# Reading an antibody interface on a TusA-related sulfurtransferase

The surface this antibody covers combines β-strands, their adjoining loops and one face of a helix, with charged side chains interspersed among aromatic and aliphatic ones. It belongs to a TusA-related sulfurtransferase from Bacillota, and the sequence shown may be a single domain. All structures and binding outcomes here are computed, not measured.

Target sequence: MTKQEFLKKIDTDKLNIGEYIIILDKLSDAPLVLGCVYDQGVWNVYETRERGGHFIIKKIDNEDEAFDYFYKIVLSQHNRLNN

Starting antibody Fv: VH: QVQLQQSGPRLVRPSQTLSLTCAISGDSITNTDSTWSWIRQSPSRGLEWLGRTLYYSSFNNDYAVSVKSRITVNPDTSRNQFTLQLNSVTPEDTALYYCARRGVWKNAEGFDYWGQGTLVTVSS VL: QSALTQPASVSGSPGQSITISCTGTSSDVLFINEVSWYQQHPDKAPKVLLYDASKRPSGVSSRFSGSKSGNTASLTISGLQAEDQADYHCSSDAGLREYVFGGGTKLTVL

Predicted complex (target, then binder):
Amino acid sequence: MTKQEFLKKIDTDKLNIGEYIIILDKLSDAPLVLGCVYDQGVWNVYETRERGGHFIIKKIDNEDEAFDYFYKIVLSQHNRLNN
Amino acid sequence: QVQLQQSGPRLVRPSQTLSLTCAISGDSITNTDSTWSWIRQSPSRGLEWLGRTLYYSSFNNDYAVSVKSRITVNPDTSRNQFTLQLNSVTPEDTALYYCARRGVWKNAEGFDYWGQGTLVTVSS
Amino acid sequence: QSALTQPASVSGSPGQSITISCTGTSSDVLFINEVSWYQQHPDKAPKVLLYDASKRPSGVSSRFSGSKSGNTASLTISGLQAEDQADYHCSSDAGLREYVFGGGTKLTVL
Repeated sequence: MTKQEFLKKIDTDKLNIGEYIIILDKLSDAPLVLGCVYDQGVWNVYETRERGGHFIIKKIDNEDEAFDYFYKIVLSQHNRLNN
Repeated sequence: QVQLQQSGPRLVRPSQTLSLTCAISGDSITNTDSTWSWIRQSPSRGLEWLGRTLYYSSFNNDYAVSVKSRITVNPDTSRNQFTLQLNSVTPEDTALYYCARRGVWKNAEGFDYWGQGTLVTVSS
Repeated sequence: QSALTQPASVSGSPGQSITISCTGTSSDVLFINEVSWYQQHPDKAPKVLLYDASKRPSGVSSRFSGSKSGNTASLTISGLQAEDQADYHCSSDAGLREYVFGGGTKLTVL
């Protein structure tokens, strides 16, 4: 899915990721972030830890693959909280 | 060319700590594109991923739920190596232990480099 | 109790094709585009054959091919040769930072 399709899907699905926030416009160092951002020629799927800034989970060339993967990450977090 | 060389004791008594070392050549433990894992193999459970260490600004560790309470992976930048510590071992921890590299890129080739393996027996 | 199920064994004759399956056993195990396959000969470390379900590393024969459909990935070995006799393992992501392996498949070449 594209970034725009991801944003519509997240708005529609209303997934619960607890205290995590989604950031798509930068590599943030704020705690408890899940993000997917185009930086240095590649899509970076990342998260932040309570300490130590952002951590790259995957580097992905293709936008559709990046947001498909990132939606899986968000959905995985939702499923953990609803168990 | 990346090579992983394992070392450590092959016999450990029950309730003690299993400790193994993986020395890295041809890559760096601080390479932000690489992750460094321990994986074990037994006849009853096959291959089991145990945990990893990876560097991004600092070292971060991830552990399998099944061993999370007993495992520690320790990176050593000065020697370009990482260790496995598994506490409170039982005979069920008897296995062939491997270290392995996996890249963070989506197109990384899975666990592409493996150590030679170390057979660890847990017995009295 | 693997999250990925493989047949315990398969067999084939030289020149034939064989297929090894790898099936996720729960909906909580999402392995889309992240399945990898490993060949392991006796007393040797595993060697990656396929990654991202179907991609081959440089130096891996085109006789090895992969596919996926739903929660099942497949490894196909065409033109079976004696040296293909080995154990074959699938692997997938499990959650954010965990990996799981299938139980393994012993291939016998008769």

The prefixes H: and L: mark the antibody's heavy and light chains, and residues without a prefix belong to the target. Numbering runs sequentially along each chain. Each step is compared with the parent sequence, the best design up to that point.

## The Lys59 strand and the surrounding surface

Step 1. What happens with H:Val104→Glu, in CDR-H3?

Prediction: binding is much weaker, and the parent sequence stays. The valine's backbone hydrogen-bonds to the backbone of Lys59, whereas the glutamate variant cannot be placed reliably. Valine's branched side chain suits an extended backbone, so glutamate may undermine that pairing or bring charge where it is poorly tolerated.

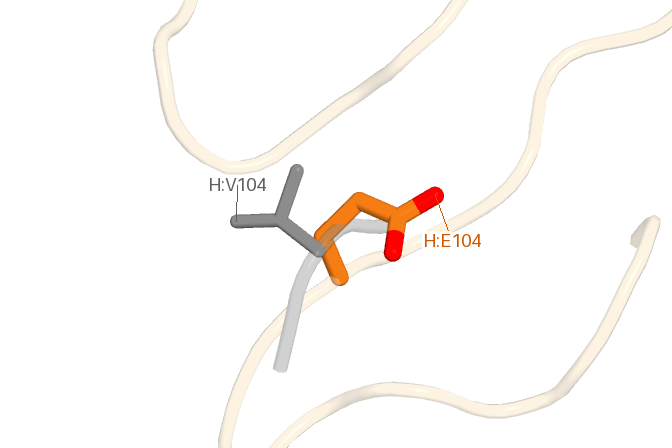
H:Val104→Glu, with the old binder overlaid on the new pose and no target residue near enough to draw; close-ups show old side chains in gray, new ones in orange and target residues in blue. These views use one predicted model apiece and draw its polar contacts as dashes; only those that persist from model to model count as bonds in the text.

Step 2. How does H:Asp33→Trp, in CDR-H1, fare?

Prediction: the calculation disfavors it, and it is dropped. The aspartate forms a salt bridge with Lys59, which bulky, neutral tryptophan cannot supply. The variant's pose is uncertain, and either lost charge or added bulk could be responsible.

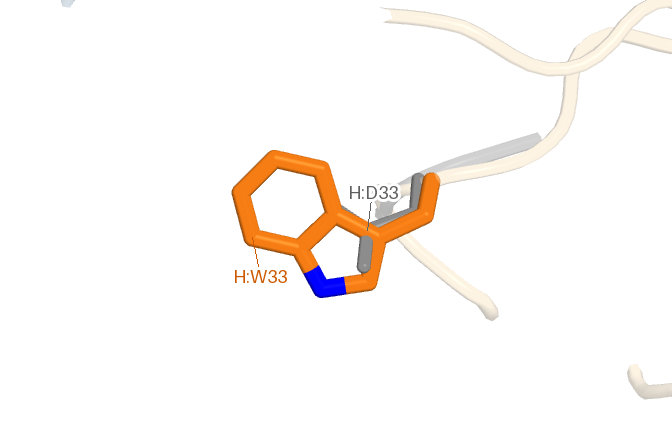
H:Asp33→Trp, with the old binder overlaid on the new pose and no target residue in drawing range.

Step 3. What follows from H:Asn60→Tyr/L:Arg97→Asp, in CDR-H2 and CDR-L3?

Prediction: binding is reduced, so neither substitution is kept. In the parent sequence, H:Asn60 rests against Arg49, while L:Arg97 pairs with Glu47 close to the like charge of Arg49. Aspartate might suit Arg49 but repel Glu47, and tyrosine might crowd its neighbors. With no dependable pose and both changes made together, the cause stays open.

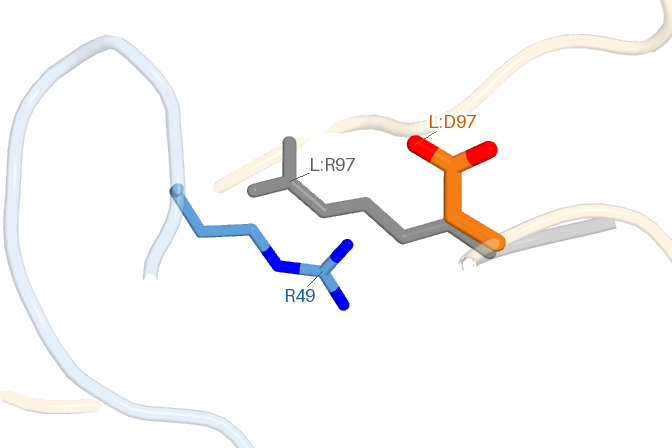
L:Arg97→Asp beside Arg49, with the old binder overlaid on the new pose.

Step 4. What does H:Asp33→Gly do?

Prediction: binding is weaker, and aspartate stays. Glycine removes the side chain that pairs with Lys59, and the model finds no convincing placement. Since both a large and a tiny neutral replacement are disfavored, the negative charge is probably what matters.

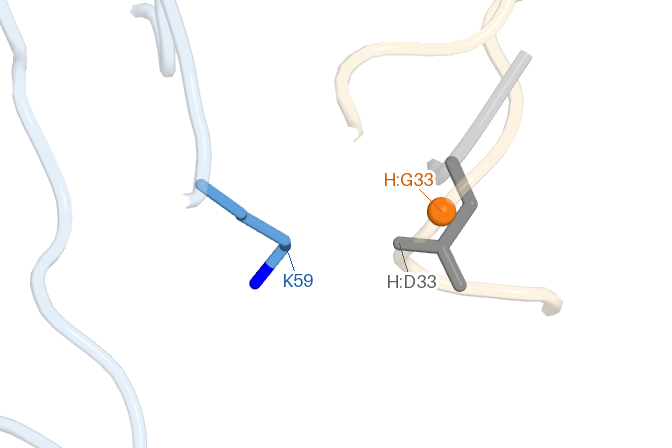
H:Asp33→Gly, shown with Lys59.

Step 5. How about L:Gly95→Ala, in CDR-L3?

Prediction: the substitution is strongly disfavored and is discarded. The glycine only grazes Ser76 on the helix, yet the alanine variant has no trustworthy pose. So faint a contact does not explain so large an effect.

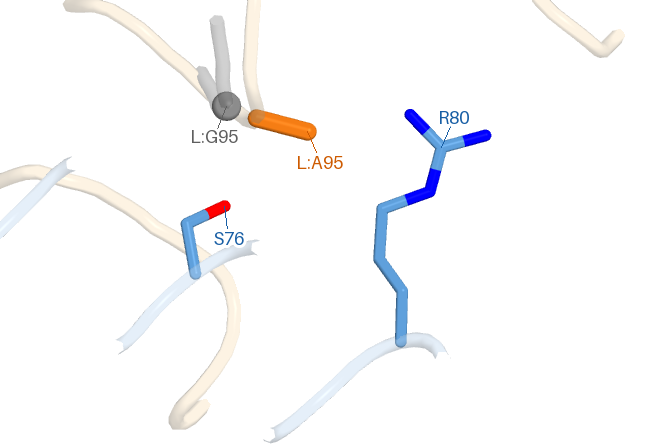
L:Gly95→Ala, shown with Ser76 and Arg80.

## The second CDR loops and the Phe55 patch

Step 6. What is the effect of H:Asn60→Ala?

Prediction: binding is much stronger, and this becomes the parent sequence. Where asparagine lies against Arg49, alanine touches Phe55, and L:Arg97 gains packing against Arg49. A small nonpolar side chain plausibly lets CDR-H2 settle on the aromatic ring without burying a polar amide.

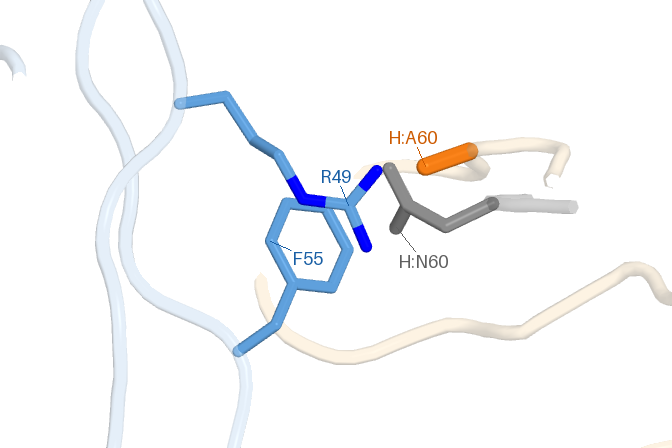
H:Asn60→Ala, shown with Arg49 and Phe55.

Step 7. In the same loop, what does H:Ser57→Tyr bring?

Prediction: binding is essentially unchanged, so serine remains. Serine brushes Gly53, and tyrosine finds no lasting partner. The ring apparently has little to gain at this position.

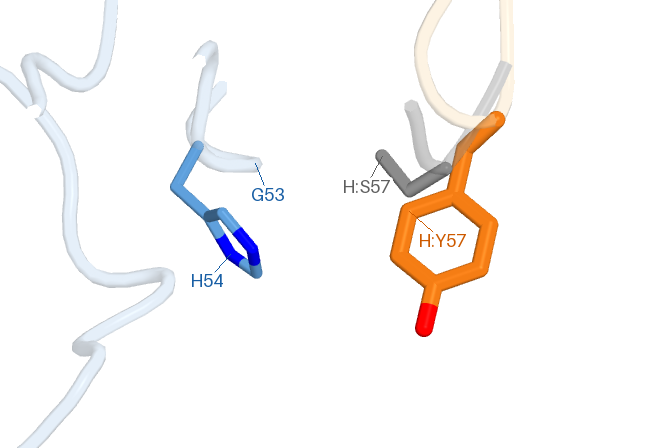
H:Ser57→Tyr, shown with Gly53 and His54.

Step 8. How does the design respond to L:Lys55→Tyr, in CDR-L2?

Prediction: binding is improved, and the tyrosine is carried forward. Neither side chain makes steady contact with the target. Elsewhere, H:Val104 gains packing against Lys59, and H:Trp105 against Val42 and Lys59, while L:Leu96 loses contact with Leu34. The benefit may be indirect, since local contacts do not account for it.

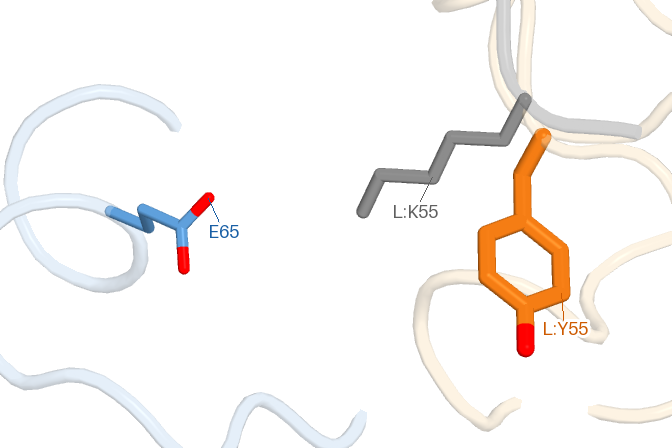
L:Lys55→Tyr, shown with Glu65.

Step 9. What comes of H:Tyr56→Asn/H:Ser58→Tyr, both in CDR-H2?

Prediction: the calculation favors the pair, and both enter the parent sequence. H:Tyr56 lies against His54, Phe55 and Ile56. Asparagine gives up Ile56 but keeps the others and hydrogen-bonds to the backbone and side chain of His54. H:Ser58 only skims Phe55, whereas tyrosine there packs against Arg51 and Phe55 and hydrogen-bonds to the Gly52 backbone.

Farther away, L:Leu96 picks up Leu34 and Gln77, and L:Arg97 forms a hydrogen bond with Tyr20. The loop seems to match this mixed polar and aromatic patch better, though neither substitution can be credited alone.

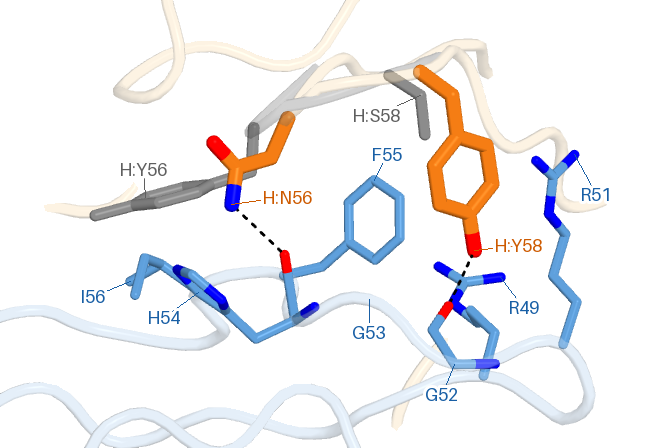
H:Tyr56→Asn/H:Ser58→Tyr, with target residues including Arg51, Gly52, His54, Phe55 and Ile56.

## The helix face and the charges around Arg49 and Lys58

Step 10. What happens with L:Leu96→Ala, in CDR-L3?

Prediction: binding is about the same, and leucine is retained. Leucine contacts Leu34, Ile73 and Gln77, while alanine contacts Ile57 and Ile73. In CDR-L1, L:Leu30 gains a backbone hydrogen bond to Lys72, and L:Phe31 meets Tyr69 and Lys72. These adjustments may offset the smaller hydrophobic surface.

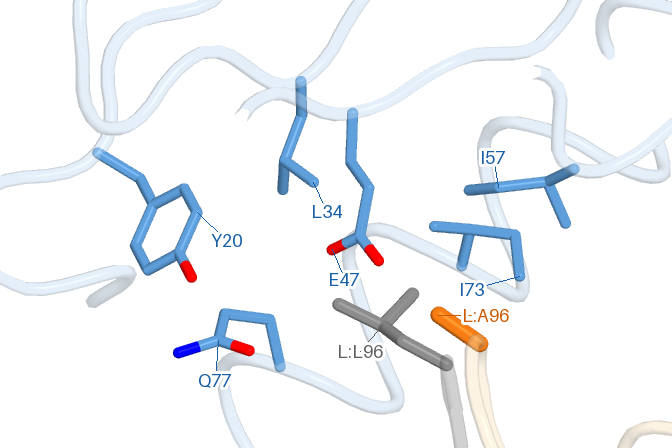
L:Leu96→Ala, with target residues including Leu34, Ile57, Ile73 and Gln77.

Step 11. How does H:Asn61→Gln, in CDR-H2, compare?

Prediction: the calculation has no clear preference, so the parent sequence stands. Both amides only just reach Arg49, suggesting that extra length offers little. Packing against Tyr69 passes from L:Glu34 to L:Ile32 and L:Asn33.

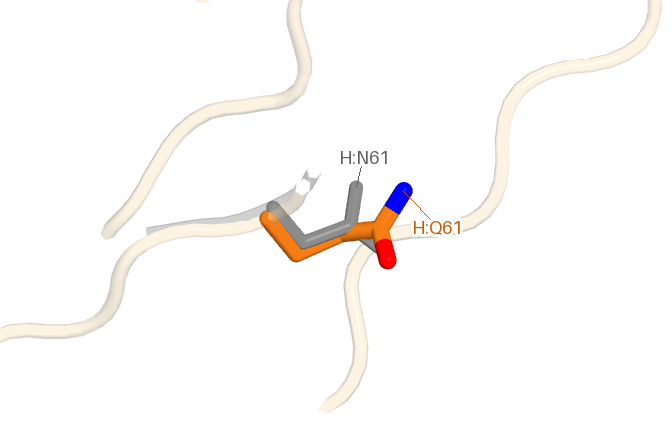
H:Asn61→Gln, with no target residue close enough to draw.

Step 12. What results from H:Tyr58→His/H:Glu109→Met, in CDR-H2 and CDR-H3?

Prediction: binding is reduced, and the pair is set aside. Histidine keeps the packing against Arg51 and Phe55 but loses the hydrogen bond to Gly52. Methionine still touches Lys58 but cannot form glutamate's salt bridge with it. Other packing shifts too, with gains at Arg49 and Ile57 and losses at Leu34, Glu65 and Gln77. The missing polar interactions are a likely cause, but their shares cannot be separated.

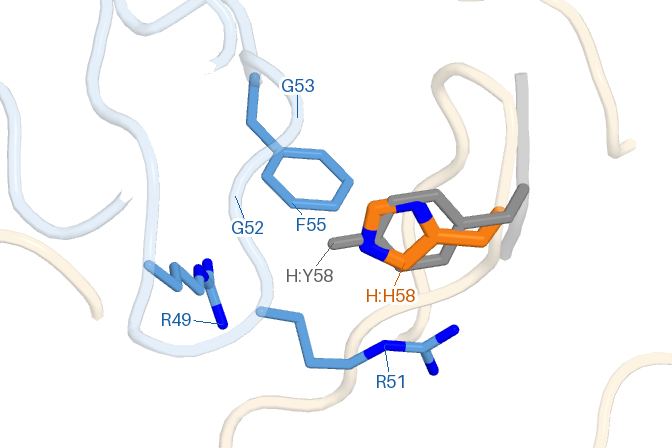
H:Tyr58→His, with target residues including Arg51, Gly52 and Phe55.

Step 13. What does L:Gly95→Tyr do?

Prediction: binding is effectively unchanged, and glycine stays. Tyrosine turns a glancing contact with Arg80 into packing, while L:Leu96 loses Gln77, perhaps an even trade. Tolerance of this ring argues against simple crowding as the reason for the alanine result in step 5, although the parent sequence differs.

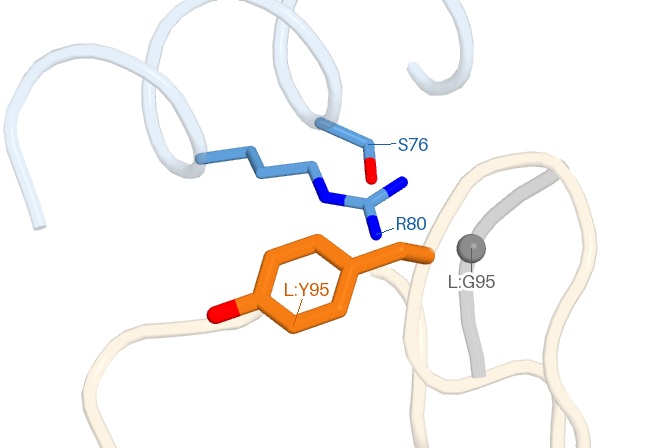
L:Gly95→Tyr, shown with Ser76 and Arg80.

Step 14. How does L:Arg97→Gly fare?

Prediction: binding stays about level, and arginine is kept. The arginine hydrogen-bonds to Tyr20, forms salt bridges with Glu47 and Glu50, and lies against Glu47 and Arg49. Glycine holds no steady contact. Repulsion from Arg49 and the cost of shedding water may cancel much of arginine's contribution. New contacts may also compensate: H:Asn61 gains a backbone hydrogen bond to Arg49, and L:Leu30 gains one to Lys72 and touches Ser76, although L:Leu96 loses Gln77.

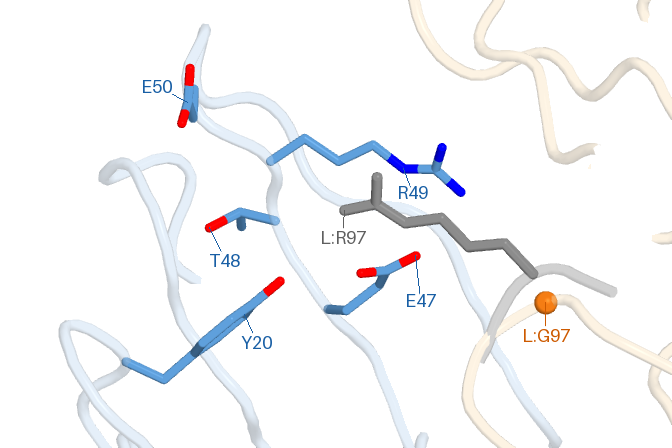
L:Arg97→Gly, with target residues including Tyr20, Glu47, Arg49 and Glu50.

Step 15. What follows from L:Leu30→Ile/L:Gly95→Tyr, in CDR-L1 and CDR-L3?

Prediction: the pair is neither favored nor disfavored, and it is not adopted. Leucine's faint touch on Lys72 disappears with isoleucine, tyrosine again leans on Arg80, and L:Leu96 exchanges Leu34 for Ile57. As tyrosine alone is also neutral, the isoleucine appears to matter little.

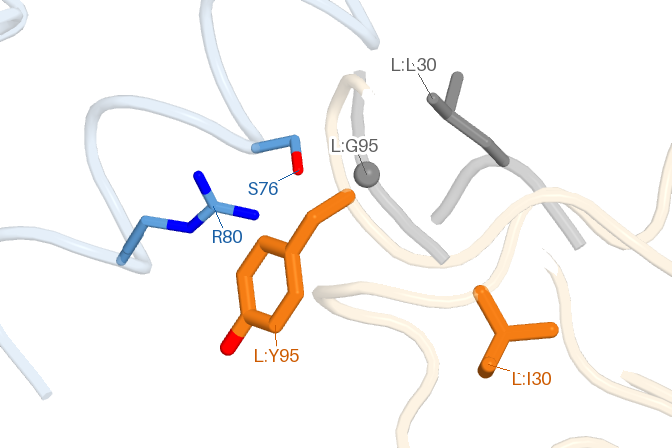
L:Leu30→Ile/L:Gly95→Tyr with Ser76 and Arg80, the old binder overlaid on the new pose.

## The whole interface

The best design is the one from step 9, carrying H:Tyr56→Asn/H:Ser58→Tyr/H:Asn60→Ala/L:Lys55→Tyr. Its predicted binding is much stronger than that of the starting antibody, and its interface is modelled with confidence.

Best sequence: VH: QVQLQQSGPRLVRPSQTLSLTCAISGDSITNTDSTWSWIRQSPSRGLEWLGRTLYNSYFANDYAVSVKSRITVNPDTSRNQFTLQLNSVTPEDTALYYCARRGVWKNAEGFDYWGQGTLVTVSS VL: QSALTQPASVSGSPGQSITISCTGTSSDVLFINEVSWYQQHPDKAPKVLLYDASYRPSGVSSRFSGSKSGNTASLTISGLQAEDQADYHCSSDAGLREYVFGGGTKLTVL

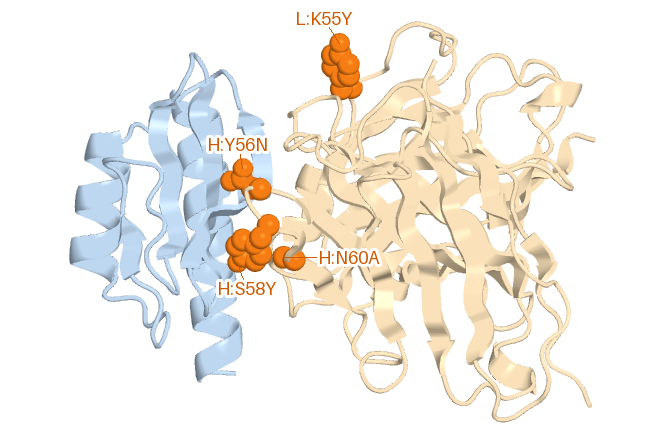
The whole final complex, with the target in pale blue, the binder in pale orange and side chains that differ from the start as orange spheres.

Along the target's Lys58–Lys59 strand, the predictions favor backbone pairing flanked by acidic side chains. H:Val104 and H:Lys106 bond to the Lys59 backbone, H:Trp105 covers Val42 and Lys59, and H:Asp33 supplies the countercharge. H:Glu109, L:Glu34 and L:Asp52 pair with Lys58, though none is varied alone.

Around Phe55, they favor small, nonpolar H:Ala60 and the combination of hydrogen-bonding H:Asn56 with aromatic H:Tyr58. They also prefer L:Tyr55, despite its lack of steady contact. L:Leu96 and L:Arg97 look well connected, yet either can be shortened at little predicted cost.

The calculations argue against removing the charge of H:Asp33, replacing H:Val104 with glutamate, and giving up the polar contacts of H:Tyr58 and H:Glu109 together. They also disfavor H:Asn60→Tyr/L:Arg97→Asp as a pair and, for reasons the contacts leave unclear, L:Gly95→Ala.